The binder covered an exposed β-strand of its target, a NUDIX domain-containing protein, along with the neighboring loops and the tip of a helix. The binder's third strand ran alongside the target strand, and its first helix lay nearby. All structures and binding effects described here, however plausible, were computed rather than measured.

Target sequence: MSDHRLPPPGTVVRRTTARVLPVRPDGRVLLLHGWDPLKPQTPYWFTIGGGVEAGETVVQAASRELREEVGVHLPIESLGTPVATNTIEYEWGGCLVIQHQTFFAAAVEGVDVTFANQEQLELETISAHGWWYGDDLEATGQAAHVTIPGLLRQAADAITLRRAS

Starting binder, the initial parent sequence: GIKIEVSADHDDKIRVQLTATETDDRGNESTLQMKMSAKSLEKLFERLDRFVERFKWMVPVLSEEEIAAIKKELSDRIEVVWAEIKAR

Each mutant was compared with the parent sequence, the best design up to that point. Residues belong to the binder unless assigned to the target.

## Mutant 1

R26F/E29F replaced two charged residues. Loop residue R26 had formed a salt bridge with the target's D136, and strand residue E29 another with the target's R24. Computed binding fell sharply, and no reliable pose emerged. Phenylalanine can form neither bridge, which probably mattered.

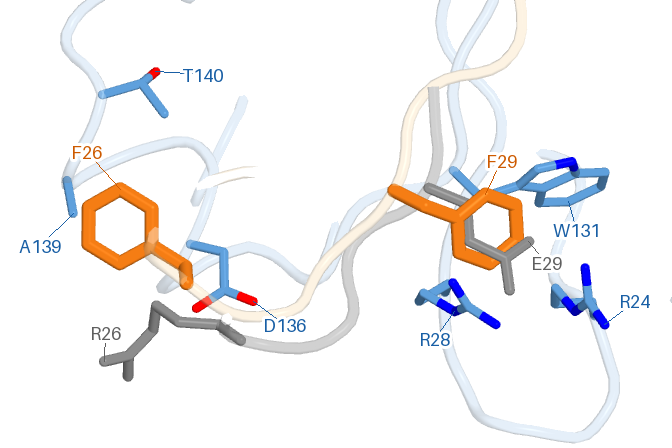
R26F/E29F near the target's R24, R28, W131 and D136, with old side chains gray, new ones orange and target residues blue. Dashes in these pictures mark polar contacts in a single prediction; only those that persist from model to model count as bonds in the text.

## Mutant 2

E29K/F55E reversed the charge facing the target's R24 and replaced a helix residue that had packed against the target's W35 and I126. The calculation disfavored the pair and left the complex uncertain. Lysine may have repelled that arginine, while glutamate would suit the hydrophobic patch poorly.

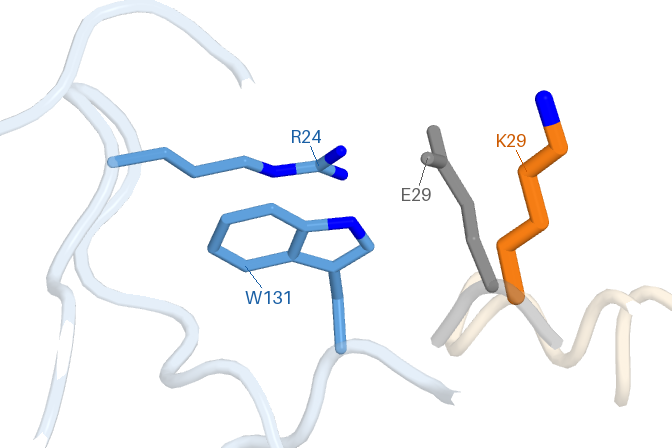
E29K with the target's R24 and W131.

## Mutant 3

N28R/L32E altered two strand positions. N28 had hydrogen-bonded to the target's R28, D136 and Y133 backbone, while L32 had rested against the target's A128. Computed binding went down, with no dependable placement. Arginine was perhaps too long for the compact polar network, and glutamate offered little to a nonpolar neighbor.

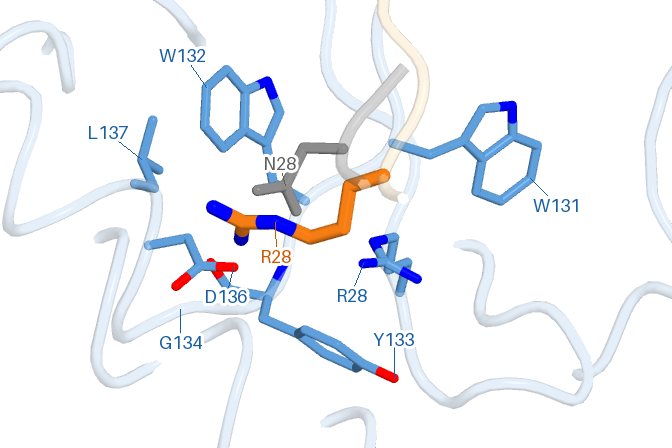
N28R, overlaid on the parent's pose, among the target's R28, W132, Y133 and D136.

## Mutant 4

N28Q/Q33L lengthened the amide in that network by one methylene and replaced a glutamine paired, backbone to backbone, with the target's S127. The mutant was strongly disfavored by the calculation, and its pose was unresolved. Since leucine can keep backbone hydrogen bonds, a misplaced amide at position 28 seemed the likelier cause.

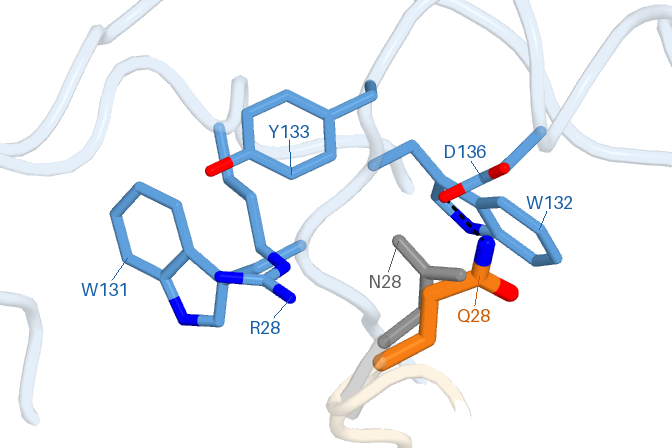
N28Q with the target's R28, W132, Y133 and D136.

## Mutant 5

In G27W/T31H/Q33V/R47Y, the first three positions had made backbone hydrogen bonds to the target's R28, H129 and S127, respectively; helix residue R47 had grazed the target's E122–E124. Computed binding declined. All three backbone interactions survived, and Y47 packed against the target's E122, so the contacts did not explain the decline.

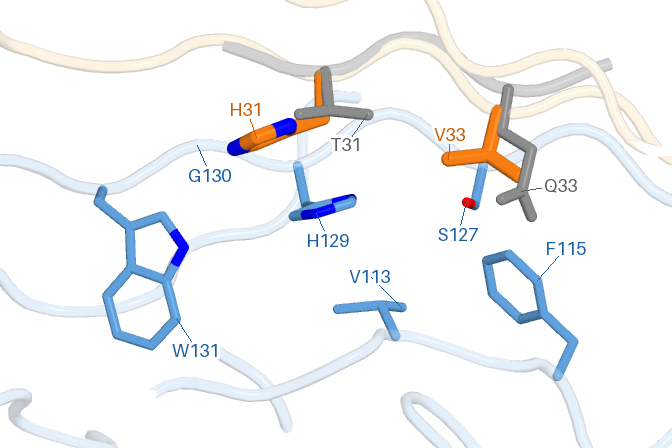
T31H and Q33V near the target's F115, S127 and H129.

## Mutant 6

R26L/T31N/M36P/R54E changed the partners of the target's D136 and H129, a methionine brushing the target's L123 and E124, and an arginine without lasting contacts. A large drop in computed binding followed, and the binder could not be placed reliably. Leucine removed a salt bridge, and proline, lacking a backbone NH, may have disrupted the strand.

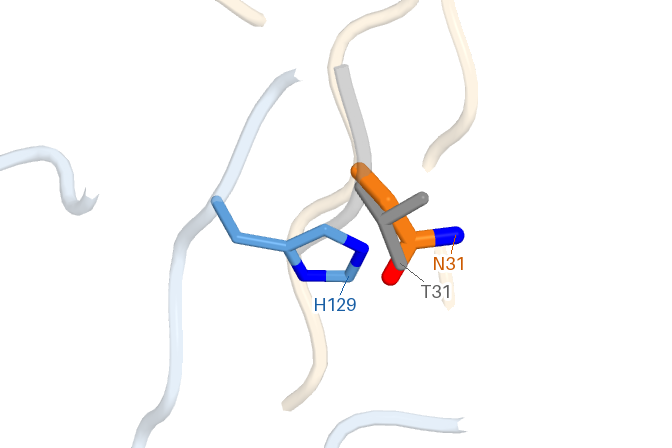
T31N beside the target's H129.

## Mutant 7

R26N/E29L/T31H/R50E replaced the residues bridging to the target's D136 and R24, the threonine against its H129, and an arginine only just reaching its E124. The calculation disfavored this combination and gave no clear binding mode. Losing both salt bridges was again a plausible cause.

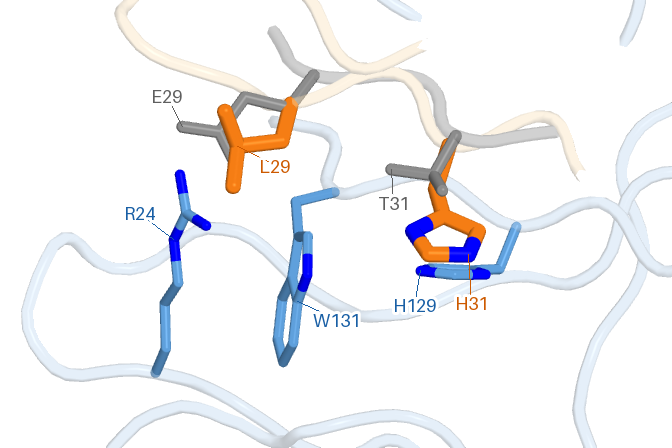
E29L and T31H, overlaid on the parent's pose, with the target's R24, H129 and W131.

## Mutant 8

L32Y/R50S enlarged the side chain on the target's A128 and shortened the one skimming its E124. Computed binding was essentially unchanged, and the parent sequence was retained. Y32 reached the target's H33 as well as its A128, and M58 gained the target's I126, but F55 lost both its packing partners. These shifts may have canceled out.

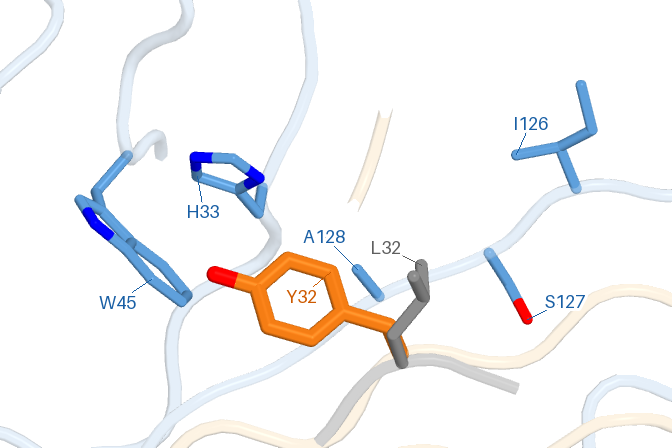
L32Y with the target's H33, W45, I126 and A128.

## Mutant 9

N28M/K35H/K39F/R50I replaced the networked asparagine, a lysine paired with the target's T125 backbone, a loop lysine with no persistent contact, and the arginine near the target's E124. Computed binding went down steeply, leaving no trustworthy pose. Methionine could not reproduce the asparagine's hydrogen bonds, though the other substitutions may have contributed.

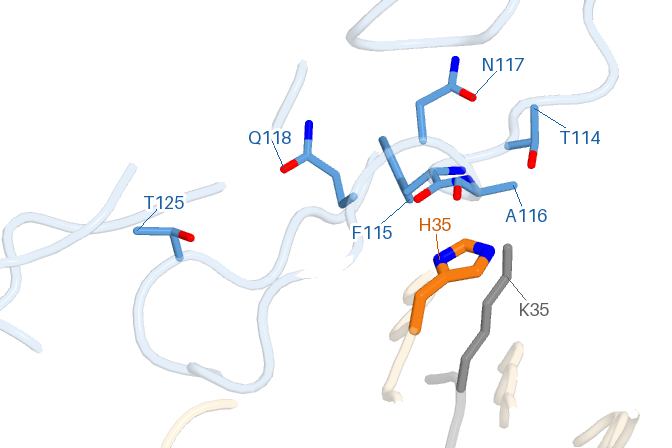
K35H near the target's F115, N117 and T125.

## Mutant 10

Q17E/Q33L/S37A/W57N involved a glutamine without stable contacts, the partner of the target's S127, and two residues that had lightly touched target loops: S37 at L121–L123 and W57 at P40 and P43. Computed binding went up, and this mutant became the parent sequence.

L33 kept its backbone pairing, and A37 added one with the target's L123. N57 hydrogen-bonded to the target's P40 backbone and packed on its Q41, while M58 reached the target's P43. Longer strand pairing and a polar grip on the loop could both have helped. The presence of Q33L here also strengthened the suspicion against N28Q in mutant 4.

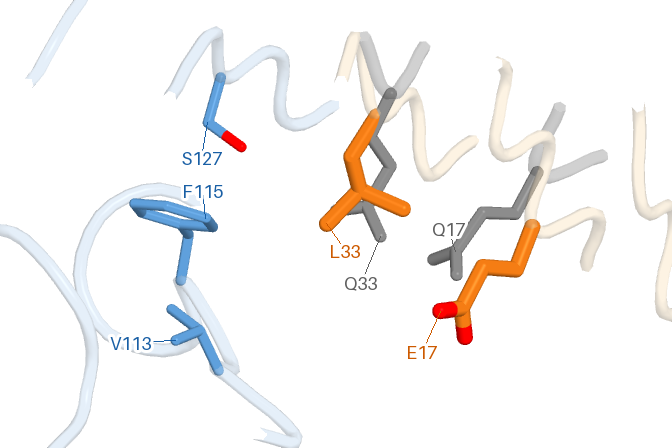
Q33L and Q17E, with the target's V113, F115 and S127.

## Mutant 11

R26I/L32V put β-branched side chains in place of those contacting the target's D136 and A128. The calculation heavily disfavored the pair and settled on no convincing complex. The missing salt bridge was a recurring suspect, although valine's shorter reach might also have mattered.

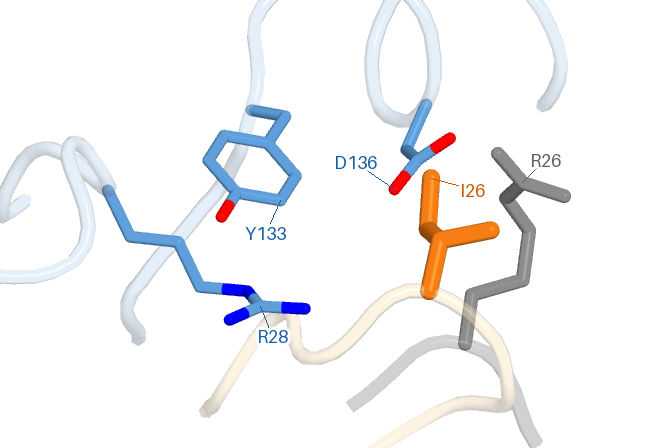
R26I, overlaid on the parent's pose, with the target's R28, Y133 and D136.

## Mutant 12

T31V/F55L exchanged a hydroxyl for a methyl against the target's H129 and shrank the side chain on its W35 and I126. The calculation favored this mutant, which became the parent sequence. V31 preserved threonine's backbone pairing and packing. L55 made no lasting contact, and M34 and R54 packed on the target's I126 while F51 left it. Either valine's strand preference or this repacking might explain the gain.

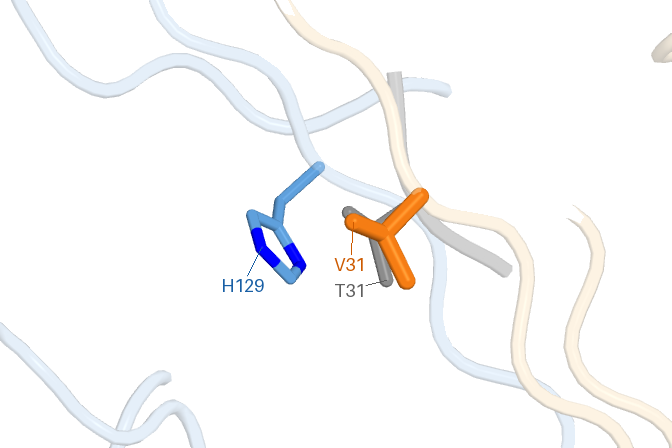
T31V beside the target's H129.

## Mutant 13

N28M/S30D replaced the networked asparagine and a serine packed against the target's W45. Computed binding dropped markedly, and the pose became doubtful. Besides the loss of the amide, placing a carboxylate against an indole ring was probably costly.

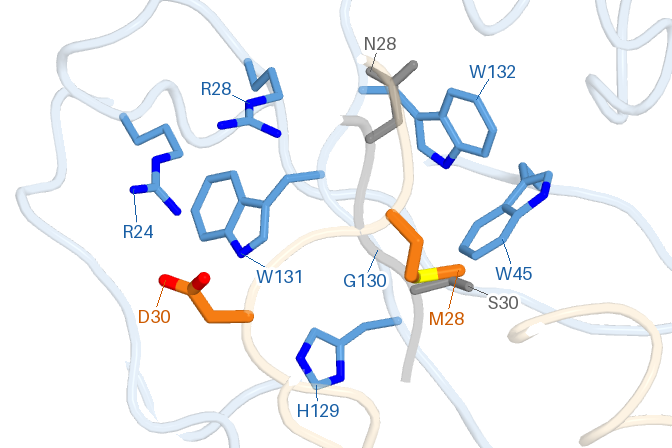
N28M/S30D among the target's R24, R28, W45, W132 and D136.

## Mutant 14

K13R/R26N/L33A/R54P altered a lysine grazing the target's E122 and the arginine bridging to its D136. In this parent, L33 had also packed on the target's F115, and R54 had contacted the target's W35, I126 and P40 backbone. The result was disfavored by the calculation.

N26 still hydrogen-bonded to the target's D136, but without charge pairing. A33 lost the target's F115, and P54 kept only the target's I126. These losses, plus a proline within the helix, probably outweighed small gains in packing elsewhere.

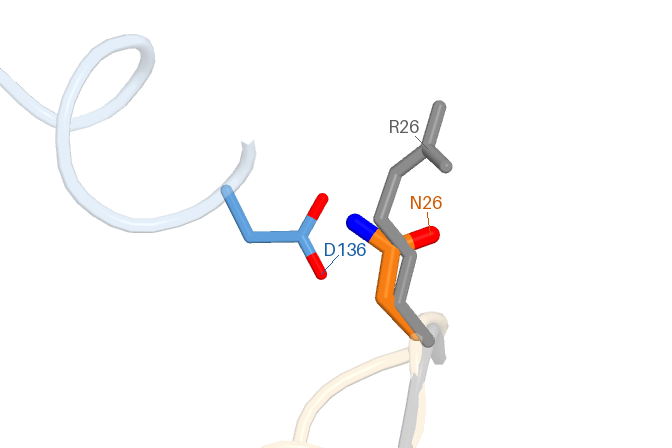
R26N with the target's D136.

## Mutant 15

L41K/R50E changed two helix residues: a leucine with no steady target contact and the arginine at the fringe of the target's E124. Computed binding rose, and the substitutions were kept. K41 made no lasting contact, and E50 sat near the like-charged target E124, yet R47 gained a salt bridge to that glutamate. Removing a neighboring positive charge may have helped R47 engage it, though neither substitution was tested alone.

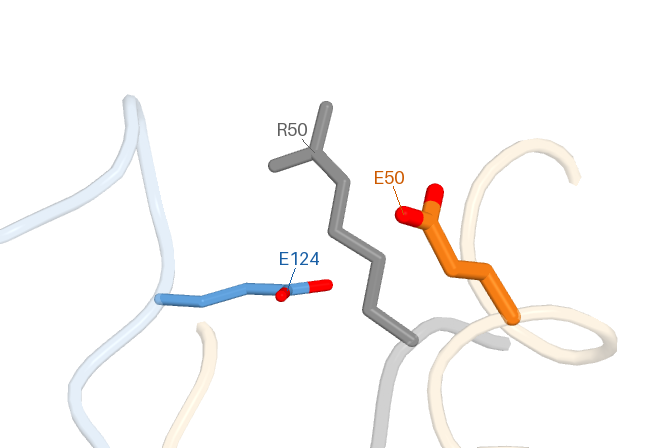
R50E with the target's E124.

## What the predictions favored

Mutant 15 was the best design overall, carrying Q17E/T31V/Q33L/S37A/L41K/R50E/F55L/W57N. Its computed binding was far above that of the starting binder, and its interface was modelled with confidence.

Final binder sequence: GIKIEVSADHDDKIRVELTATETDDRGNESVLLMKMAAKSKEKLFERLDEFVERLKNMVPVLSEEEIAAIKKELSDRIEVVWAEIKAR

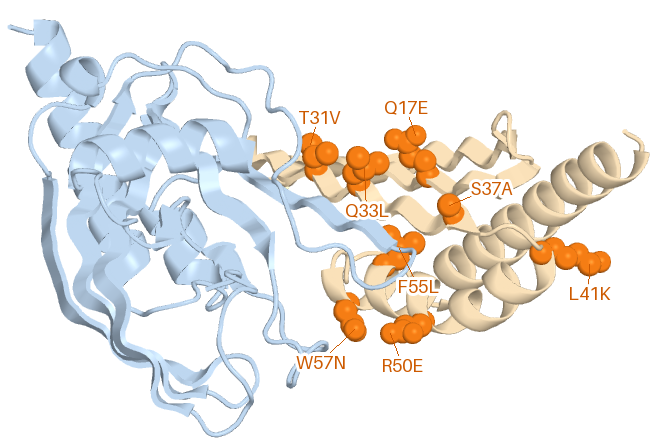
The whole final complex, with the target pale blue, the binder pale orange and side chains that differ from the start as orange spheres.

The predictions favored a binder strand whose positions 29, 31, 33 and 35 paired with the backbones of the target's W131, H129, S127 and T125. At one end, they favored arginine at 26 for the target's D136, asparagine at 28 for the polar network, and glutamate at 29 for the target's R24. Every mutant altering one of these three was disfavored, although each also carried other substitutions.

Farther along, the preferred design had a small, neutral serine at 30 against the target's W45, and hydrophobic residues at 31, 33 and 34. On the helix, R47 paired with the target's E122 and E124, R54 and M58 packed around the target's W35, and N57 offered an amide to the target's P40 backbone.

The calculations argued against removing the charge pairs at 26 and 29 or lengthening residue 28. More tentatively, they warned against acidic side chains at 30, 32 or 55, and against proline in the contacting strand or helix.